# Mutating a minibinder against Imm1

The target is immunity protein Imm1 from Actinomycetes.

Target sequence: MTIPMLQALEADGTPWDDPTEEQLHDLLANMTLTWRFVIVRRLDLEPADQHYMQVHLNDDLSYQLEYREGGPDKHFQACFDTRDQGPFAVEPVAEVLRDWAFGRSSWRQALPWVPFTALPQPGSRVTLP

Starting binder: MSIEERILNATDDPRIRKYLRGYLIRRKEAFEIRSDDADSEEEREEAREIFEEKLELTLEWVERNQ

Backbone model:
Amino acid sequence: MTIPMLQALEADGTPWDDPTEEQLHDLLANMTLTWRFVIVRRLDLEPADQHYMQVHLNDDLSYQLEYREGGPDKHFQACFDTRDQGPFAVEPVAEVLRDWAFGRSSWRQALPWVPFTALPQPGSRVTLP
Amino acid sequence: MSIEERILNATDDPRIRKYLRGYLIRRKEAFEIRSDDADSEEEREEAREIFEEKLELTLEWVERNQ
């Protein structure tokens, strides 16, 4: 019995244990504005639940990426402005996600990552007093 | 023939066609969201013009790269 090292989750909650690089690419390429994000978790890393990357498709068809690396104070985001790139806009996004998921370091220089709190956040985030 | 059918028929490559189908779905969704959020007929017209422009650019690209 092998414990999975990776798990991807689609916006509808469908899990993918130990997805291949091709499956990760297809998950991103198949996102729509109804099912607009994919989260990938590194289950091989501690602390649990603190190692993931999310890809989010925006209303203008650009992408927002975020990753967490060990805790909420280690959480970063970046945007791909792909509005001019048409049907293949997902390709550089998929390369970043696959490099991160499979331990290749080039993803760190691929985007201008900033602390997650440095930019206004979209969506339905809830802040408790 | 609709512009969407022209785009999909402009390539014989099934992998490129799959990317084009996905893109067309997302473009239609983006158009519908913008149009539904519009507060005026002018804004709805802008949403339609953007959608049509993006599809025309896509067709031009596919035809050029065959």
């Amino acid at each position: 019995m092998t414990i999975p090292m990776l798990q991807a989750l689609e916006a509808d909650g469908t899990p993918w244990d130990d997805p291949t690089e091709e499956q990760l690419h297809d998950l991103l390429a198949n996102m729509t504005l109804t099912w607009r994000f994919v989260i990938v978790r590194r289950l091989d890393l501690e602390p649990a639940d603190q190692h993931y990357m999310q890809v989010h498709l925006n209303d203008d068809l650009s992408y927002q990426l975020e990753y967490r690396e060990g805790g909420p104070d280690k959480h970063f985001q970046a945007c791909f402005d792909t509005r001019d790139q048409g049907p293949f806009a997902v390709e550089p996004v998929a390369e970043v996600l696959r490099d991160w998921a499979f331990g290749r370091s080039s993803w760190r220089q691929a985007l201008p990552w900033v602390p997650f709190t440095a930019l206004p956040q979209p969506g339905s985030r809830v802040t408790l007093p | 023939m609709s512009i969407e059918e022209r785009i999909l028929n402009a390539t014989d490559d099934p992998r490129i066609r799959k990317y084009l189908r996905g893109y067309l779905i997302r473009r239609k969704e983006a158009f519908e969201i913008r149009s539904d959020d519009a507060d005026s007929e002018e804004e709805r017209e802008e949403a339609r013009e953007i959608f049509e422009e993006k599809l025309e650019l896509t067709l031009e690209w596919v035809e050029r790269n065959q």

All structures and changes in binding described here are computational predictions, and none is confirmed by measurement.

## Gly22Asn and Trp61Leu

Q: In the starting binder, Gly22 on helix 2 has no steady target contact, while Trp61 on helix 3 rests against target Phe88. True or false: with Gly22Asn and Trp61Leu, the binder is no longer predicted to bind as well.

A: True, it is predicted to bind far less well. The mutant cannot be placed reliably on the target, so contacts offer no explanation, and neither mutation can be blamed alone. The starting design remains the current lead.

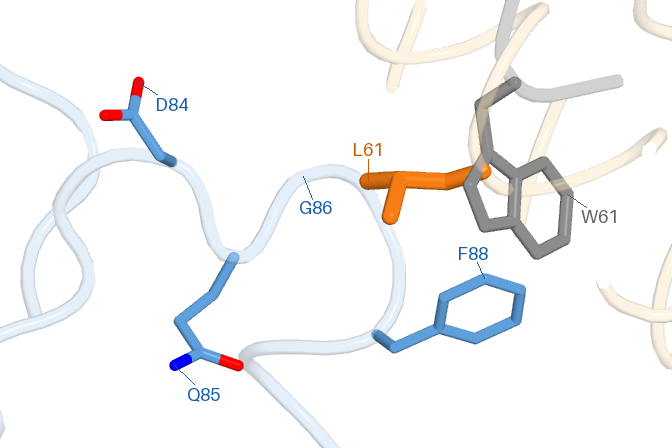
Trp61Leu is shown near target Asp84, Gln85, Gly86 and Phe88, with the old side chain gray, the new one orange and target residues blue. Throughout, dashed lines are the polar contacts of just the one model drawn; the text counts only contacts that most of the models share.

## Gly22Asn and Glu29Gln

Q: Binder Glu29, on helix 2, touches target Leu33 and hydrogen-bonds to its backbone and to target Thr34. I'm tempted to drop the mutant pairing Gly22Asn with Glu29Gln. Would I miss a better predicted binder?

A: Yes, keep it; predicted binding improves, and both mutations enter the current lead. Asn22 touches and hydrogen-bonds to target Asn30, while Gln29 preserves the glutamate's contacts. Binder Arg15 gains salt bridges to target Glu22 and Asp26, though binder Tyr19 loses its hydrogen bond to target Glu91. The added polar contacts may help, as may removing a negative charge near an acidic surface, but the effects cannot be separated.

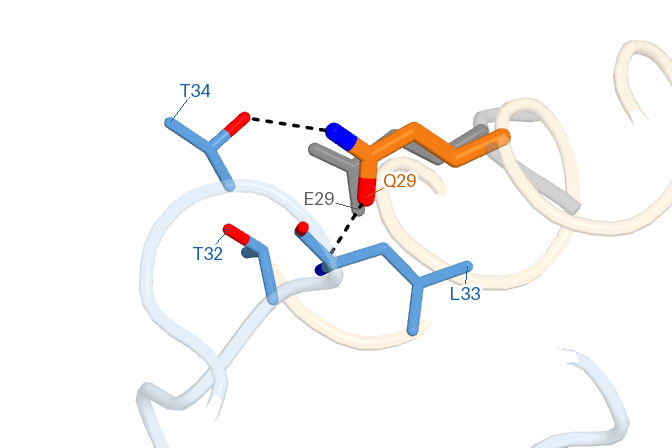
Glu29Gln is shown beside target Thr32, Leu33 and Thr34.

## Thr58Ser

Q: Binder Thr58, on helix 3, lies against target Pro87. Could you let me know whether Thr58Ser is likely to hurt the interaction?

A: No, it is predicted to help, and Ser58 joins the current lead. The serine only grazes target Pro87, while binder Leu20 gains contact with target Phe88. Removing a methyl group may let this target loop settle more comfortably against the binder.

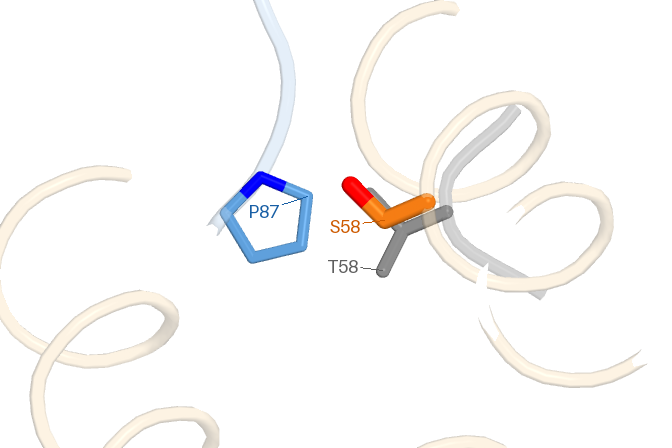
Thr58Ser is shown beside target Pro87.

## Ile7Val

Q: Binder Ile7 sits on helix 1 and makes no lasting target contact. Does Ile7Val bring about stronger predicted binding than that of the current lead?

A: No, predicted binding weakens, so Ile7 stays. Val7 has no steady target partner either, yet binder Arg15 loses its salt bridges, while binder Tyr19 gains hydrogen bonds to target His25 and Glu91. The cause may be indirect, with a shorter side chain altering how the binder's helices pack.

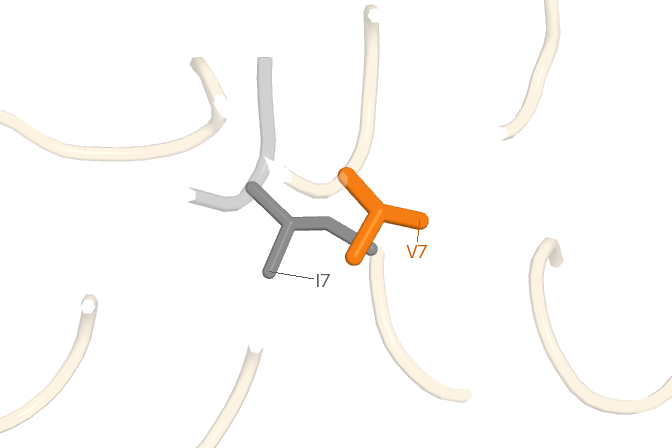
Ile7Val is shown with no target residue close enough to draw.

## Arg26Met

Q: Binder Arg26, on helix 2, hydrogen-bonds to the backbone of target Ala29 and Met31 and lies against target Thr32, Leu57 and Leu61. True or false: with Arg26Met, predicted binding falls below that of the current lead.

A: True, it falls far below in the prediction, and Arg26 stays. Methionine keeps the packing but cannot donate the hydrogen bonds. Binder Asn22 takes over those backbone partners and gives up its bond to target Asn30. This suggests that filling the space is not enough without arginine's charged, hydrogen-donating tip.

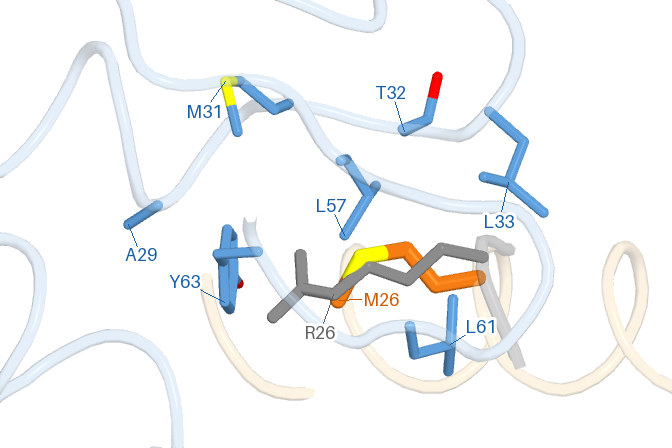
Arg26Met is shown among target residues including Ala29, Met31, Thr32, Leu57 and Leu61.

## Arg26Met and Arg27Val

Q: Next to the backbone-bonding Arg26, binder Arg27 leans on target Leu61. Would dropping the mutant with Arg26Met and Arg27Val mean missing a better predicted binder?

A: No, drop it; predicted binding declines sharply. Met26 again packs without hydrogen bonding, and the shorter Val27 hardly reaches target Leu61. Since Arg26Met alone brings a large predicted loss, the separate effect of Arg27Val is unclear.

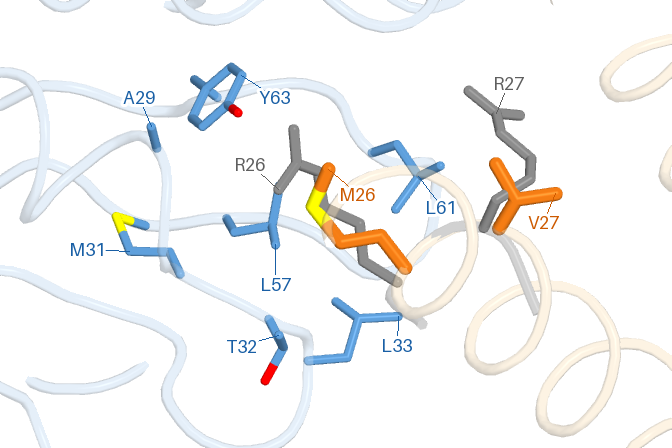
Arg26Met and Arg27Val are shown with target residues including Ala29, Met31, Leu57 and Leu61.

## Lys18Ser

Q: Binder Lys18, on helix 2, rests against target Asn30. If it isn't too much trouble, could you tell me whether Lys18Ser is likely to hurt the interaction?

A: No, the predicted interaction stays about the same, and the current lead keeps Lys18. Ser18 hydrogen-bonds to target Asn30, while binder Tyr19 loses contact with that residue and bonds to target His25. Exchanging packing for hydrogen bonding seems an even trade here.

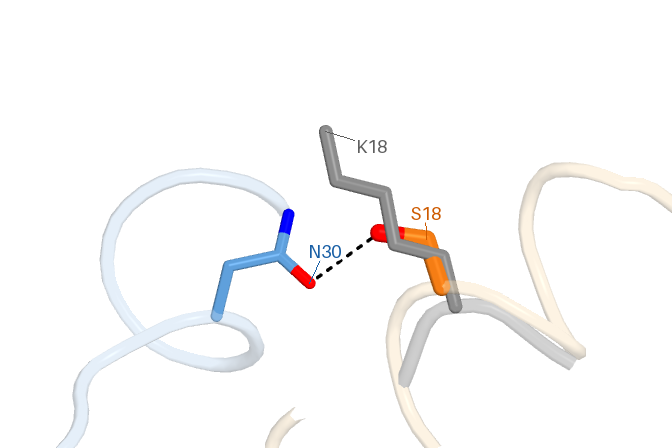
Lys18Ser is shown beside target Asn30.

## Arg26Leu

Q: Arg26Leu puts a branched, nonpolar side chain where the binder's arginine reaches the backbone of target Ala29 and Met31. Does it bring about stronger predicted binding?

A: No, computed binding weakens greatly, and the mutant is set aside. Leu26 touches target Thr32 and Leu61 but loses target Leu57 and the backbone hydrogen bonds. Binder Arg15 also loses its salt bridges. As with methionine, the likely problem is a side chain with nothing to offer backbone carbonyls.

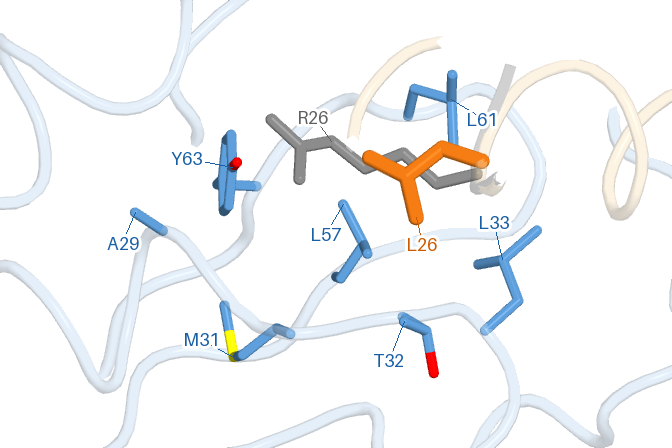
Arg26Leu is shown among target residues including Ala29, Met31, Thr32, Leu57 and Leu61.

## Ile16Tyr

Q: Binder Ile16, on helix 2, only brushes target Phe88. True or false: with Ile16Tyr, the binder is no longer expected to bind as well as the current lead.

A: False; it is expected to bind about as well, and Ile16 stays. The larger Tyr16 packs against target Phe88, while binder Tyr19 trades target His25 and Asp26 for target Pro87 and Val90. The gains on one patch may cancel the losses on the other.

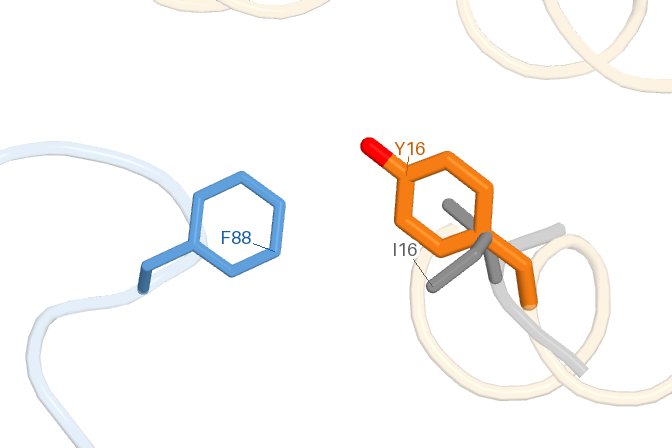
Ile16Tyr is shown beside target Phe88.

## Arg26Met and Asn65Arg

Q: Binder Asn65, on helix 3, has no steady target partner, whereas Arg26 bonds to the target backbone. I'm tempted to drop the mutant combining Arg26Met and Asn65Arg. Would I miss a predicted improvement?

A: No, drop it; modelled binding declines steeply. Arg65 reaches target Phe88, but Met26 again lacks the backbone hydrogen bonds, which pass to binder Asn22. The added contact apparently cannot make up for losing Arg26.

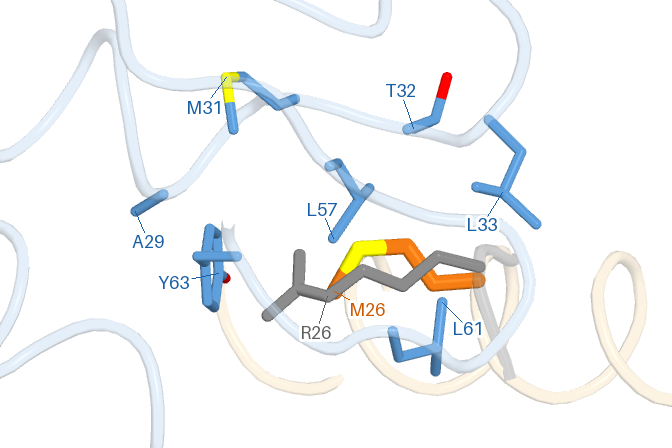
Arg26Met is shown with target residues including Ala29, Met31, Leu57 and Leu61.

## Ile33Arg

Q: Binder Ile33, on helix 2, sits against target Asp59. Could you let me know whether Ile33Arg is likely to hurt the interaction?

A: Yes, it is predicted to hurt a great deal, so Ile33 stays. Arg33 forms a salt bridge with target Asp59 and touches target Leu33, but it also comes close to target Arg36. Repulsion between these positive charges may outweigh the bridge. Binder Tyr19 and Leu20 also lose packing against target Asn30 and Phe88, respectively.

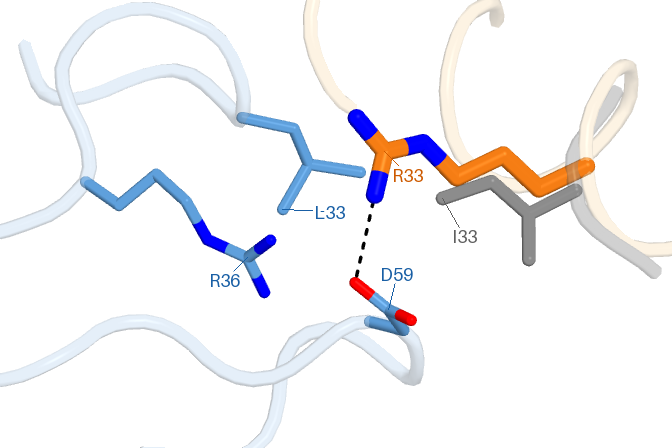
Ile33Arg is shown beside target Leu33, Arg36 and Asp59.

## Gln29Trp

Q: Binder Gln29 touches target Leu33 and hydrogen-bonds to its backbone and to target Thr34. Does Gln29Trp bring about stronger predicted binding than that of the current lead?

A: No, predicted binding is far weaker, and Gln29 stays. No dependable bound arrangement emerges, so the new contacts are unknown. Plausibly, the bulky ring cannot fit against this loop or reproduce the hydrogen bonds that both glutamate and glutamine make.

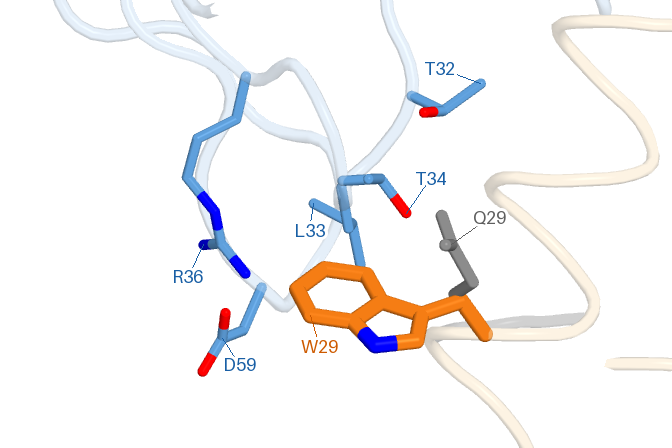
Gln29Trp is overlaid on the current lead's pose, near target Thr32, Leu33, Thr34, Arg36 and Asp59.

## Leu57Arg and Asn65Arg

Q: Binder Leu57 and Asn65, both on helix 3, lack steady target contacts. True or false: with Leu57Arg and Asn65Arg, predicted binding falls short of the current lead's.

A: False; predicted binding is about the same, and this mutant is not carried forward. Arg57 finds no lasting partner, while Arg65 lies against target Phe88. That contact seems to add little here, although the two mutations could mask each other.

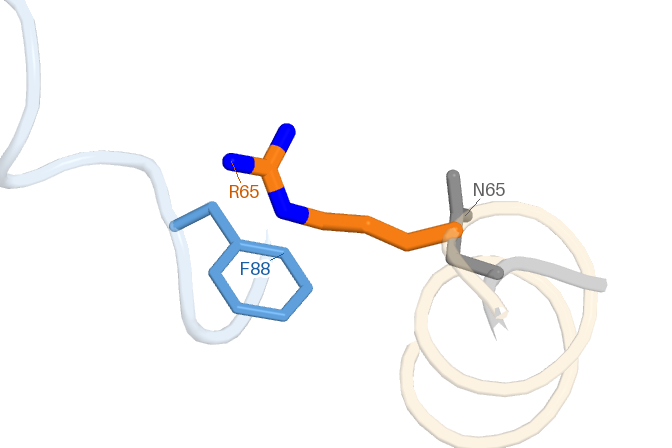
Asn65Arg is shown beside target Phe88.

## Trp61Leu and Asn65Arg

Q: Binder Trp61 rests on target Phe88, a helical turn from the unengaged Asn65. If I drop the mutant with Trp61Leu and Asn65Arg, would I miss a better predicted binder?

A: Yes, keep it; it is predicted to bind better and becomes the current lead. Leu61 only skims target Gly86, Pro87 and Phe88, while Arg65 packs against that phenylalanine and forms a salt bridge with target Glu91. Target Phe88 also gains contact with binder Val62 and loses binder Tyr19 and Leu20.

Removing the large tryptophan may let helix 3 meet the target differently, bringing the salt bridge within reach. Neither mutation is tested alone, and their earlier pairings bring no predicted gain, so the credit belongs to the combination.

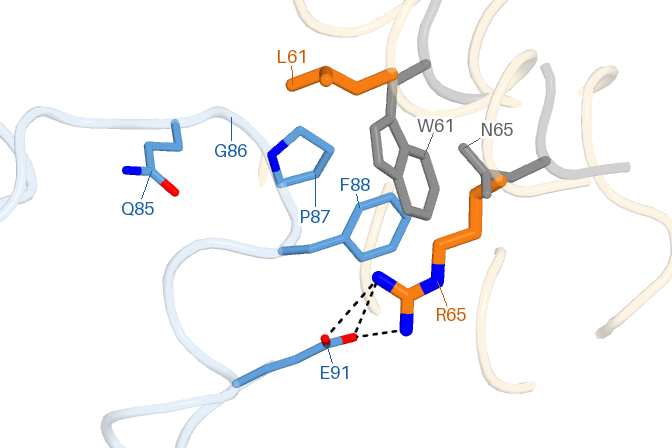
Trp61Leu and Asn65Arg are shown with target Gln85, Gly86, Pro87, Phe88 and Glu91.

## Val62Ile

Q: Binder Val62, on helix 3, now touches target Phe88. Would you mind telling me whether Val62Ile is likely to hurt the interaction?

A: No, the computed interaction stays about the same, and Val62 is retained. Ile62 reaches both target Pro87 and Phe88, but binder Ser58 loses its contact with the proline. The extra carbon may simply redistribute the packing.

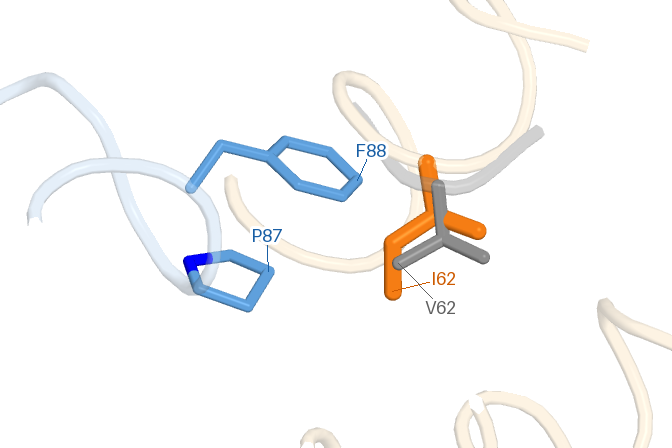
Val62Ile is shown beside target Pro87 and Phe88.

## Tyr19His and Val62Met

Q: Binder Tyr19, on helix 2, lies across target His25, Asp26 and Ala29 and hydrogen-bonds to the aspartate, while binder Val62 touches target Phe88. Do Tyr19His and Val62Met bring about stronger predicted binding?

A: No; predicted binding roughly matches the current lead, which is unchanged. His19 keeps the bond to target Asp26 and the contact with target Ala29. Met62 still meets target Phe88, and binder Leu61 gains packing against target Gln85 and Phe88. Both replacements seem to preserve the main roles of the old residues.

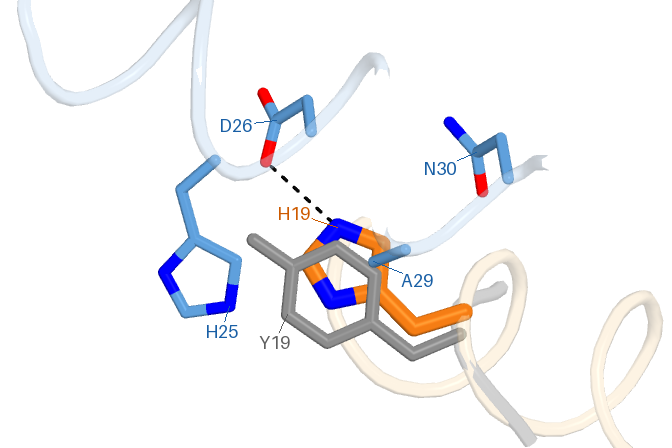
Tyr19His is shown beside target His25, Asp26, Ala29 and Asn30.

## Arg26Lys

Q: In the current lead, binder Arg26 bonds to the backbone of target Ala29 and Met31 and touches target Leu57 and Leu61. True or false: with Arg26Lys, the binder is no longer predicted to bind as well.

A: True, it is predicted to bind less well, so Arg26 stays. Lysine keeps the charge, the backbone bonds and the contact with target Leu61, but misses target Leu57. Binder Lys18 and Asn22 also lose packing against target Asn30. Arginine's longer reach and broad tip probably combine bonding and packing in a way that lysine, methionine and leucine cannot.

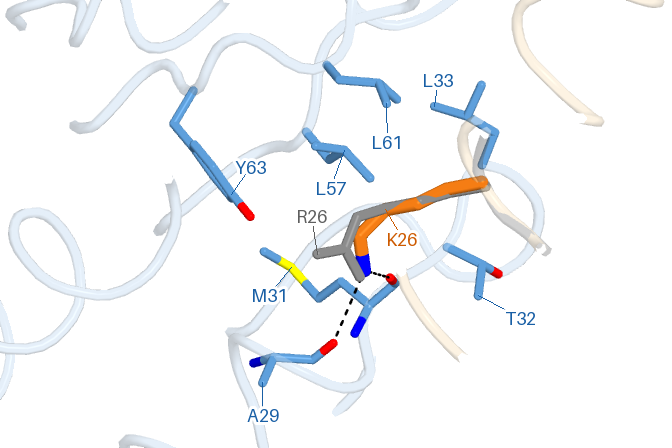
Arg26Lys is shown among target residues including Ala29, Met31, Leu57 and Leu61.

## Gly22Asn, Glu29Gln, Thr58Ser, Trp61Leu and Asn65Arg together

The best design overall carries these five mutations. It is predicted to bind far better than the starting binder, and its interface is modelled with confidence.

Final binder: MSIEERILNATDDPRIRKYLRNYLIRRKQAFEIRSDDADSEEEREEAREIFEEKLELSLELVERRQ

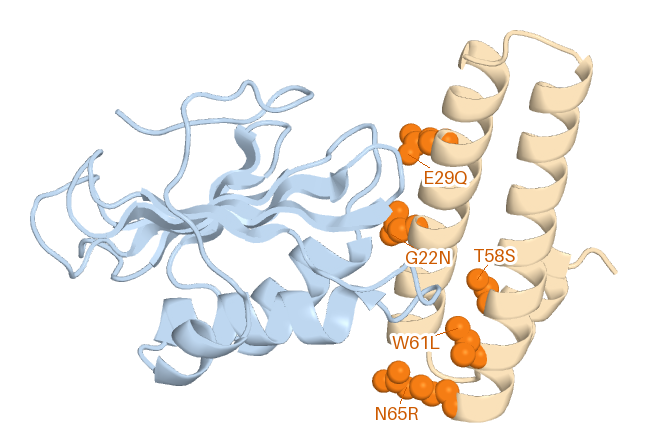
The whole final complex is shown with the target pale blue, the binder pale orange and side chains that differ from the start as orange spheres.

The predictions favor an interface carried mainly by binder helix 2. Their clearest preference is arginine at position 26, bonding to the backbone of target Ala29 and Met31 while packing against target Leu57 and Leu61. Around it they favor hydrogen-bonding amides, adopted as a pair: Asn22 facing target Asn30, and Gln29 facing target Leu33 and Thr34. Binder Arg15 complements target Glu22 and Asp26, and a hydrogen-bonding ring at binder position 19 also meets that aspartate.

Near target Pro87 and Phe88, the predictions favor a small serine at binder position 58 and leucine at 61 together with arginine at 65, which reaches target Glu91. Binder position 62 accepts several nonpolar side chains, and positions 16 and 18 tolerate the replacements tried.

They argue against replacing binder Arg26, especially with a nonpolar residue, against tryptophan at position 29, and against arginine at position 33, close to target Arg36. They also favor keeping binder Ile7, even though it has no steady contact with the target.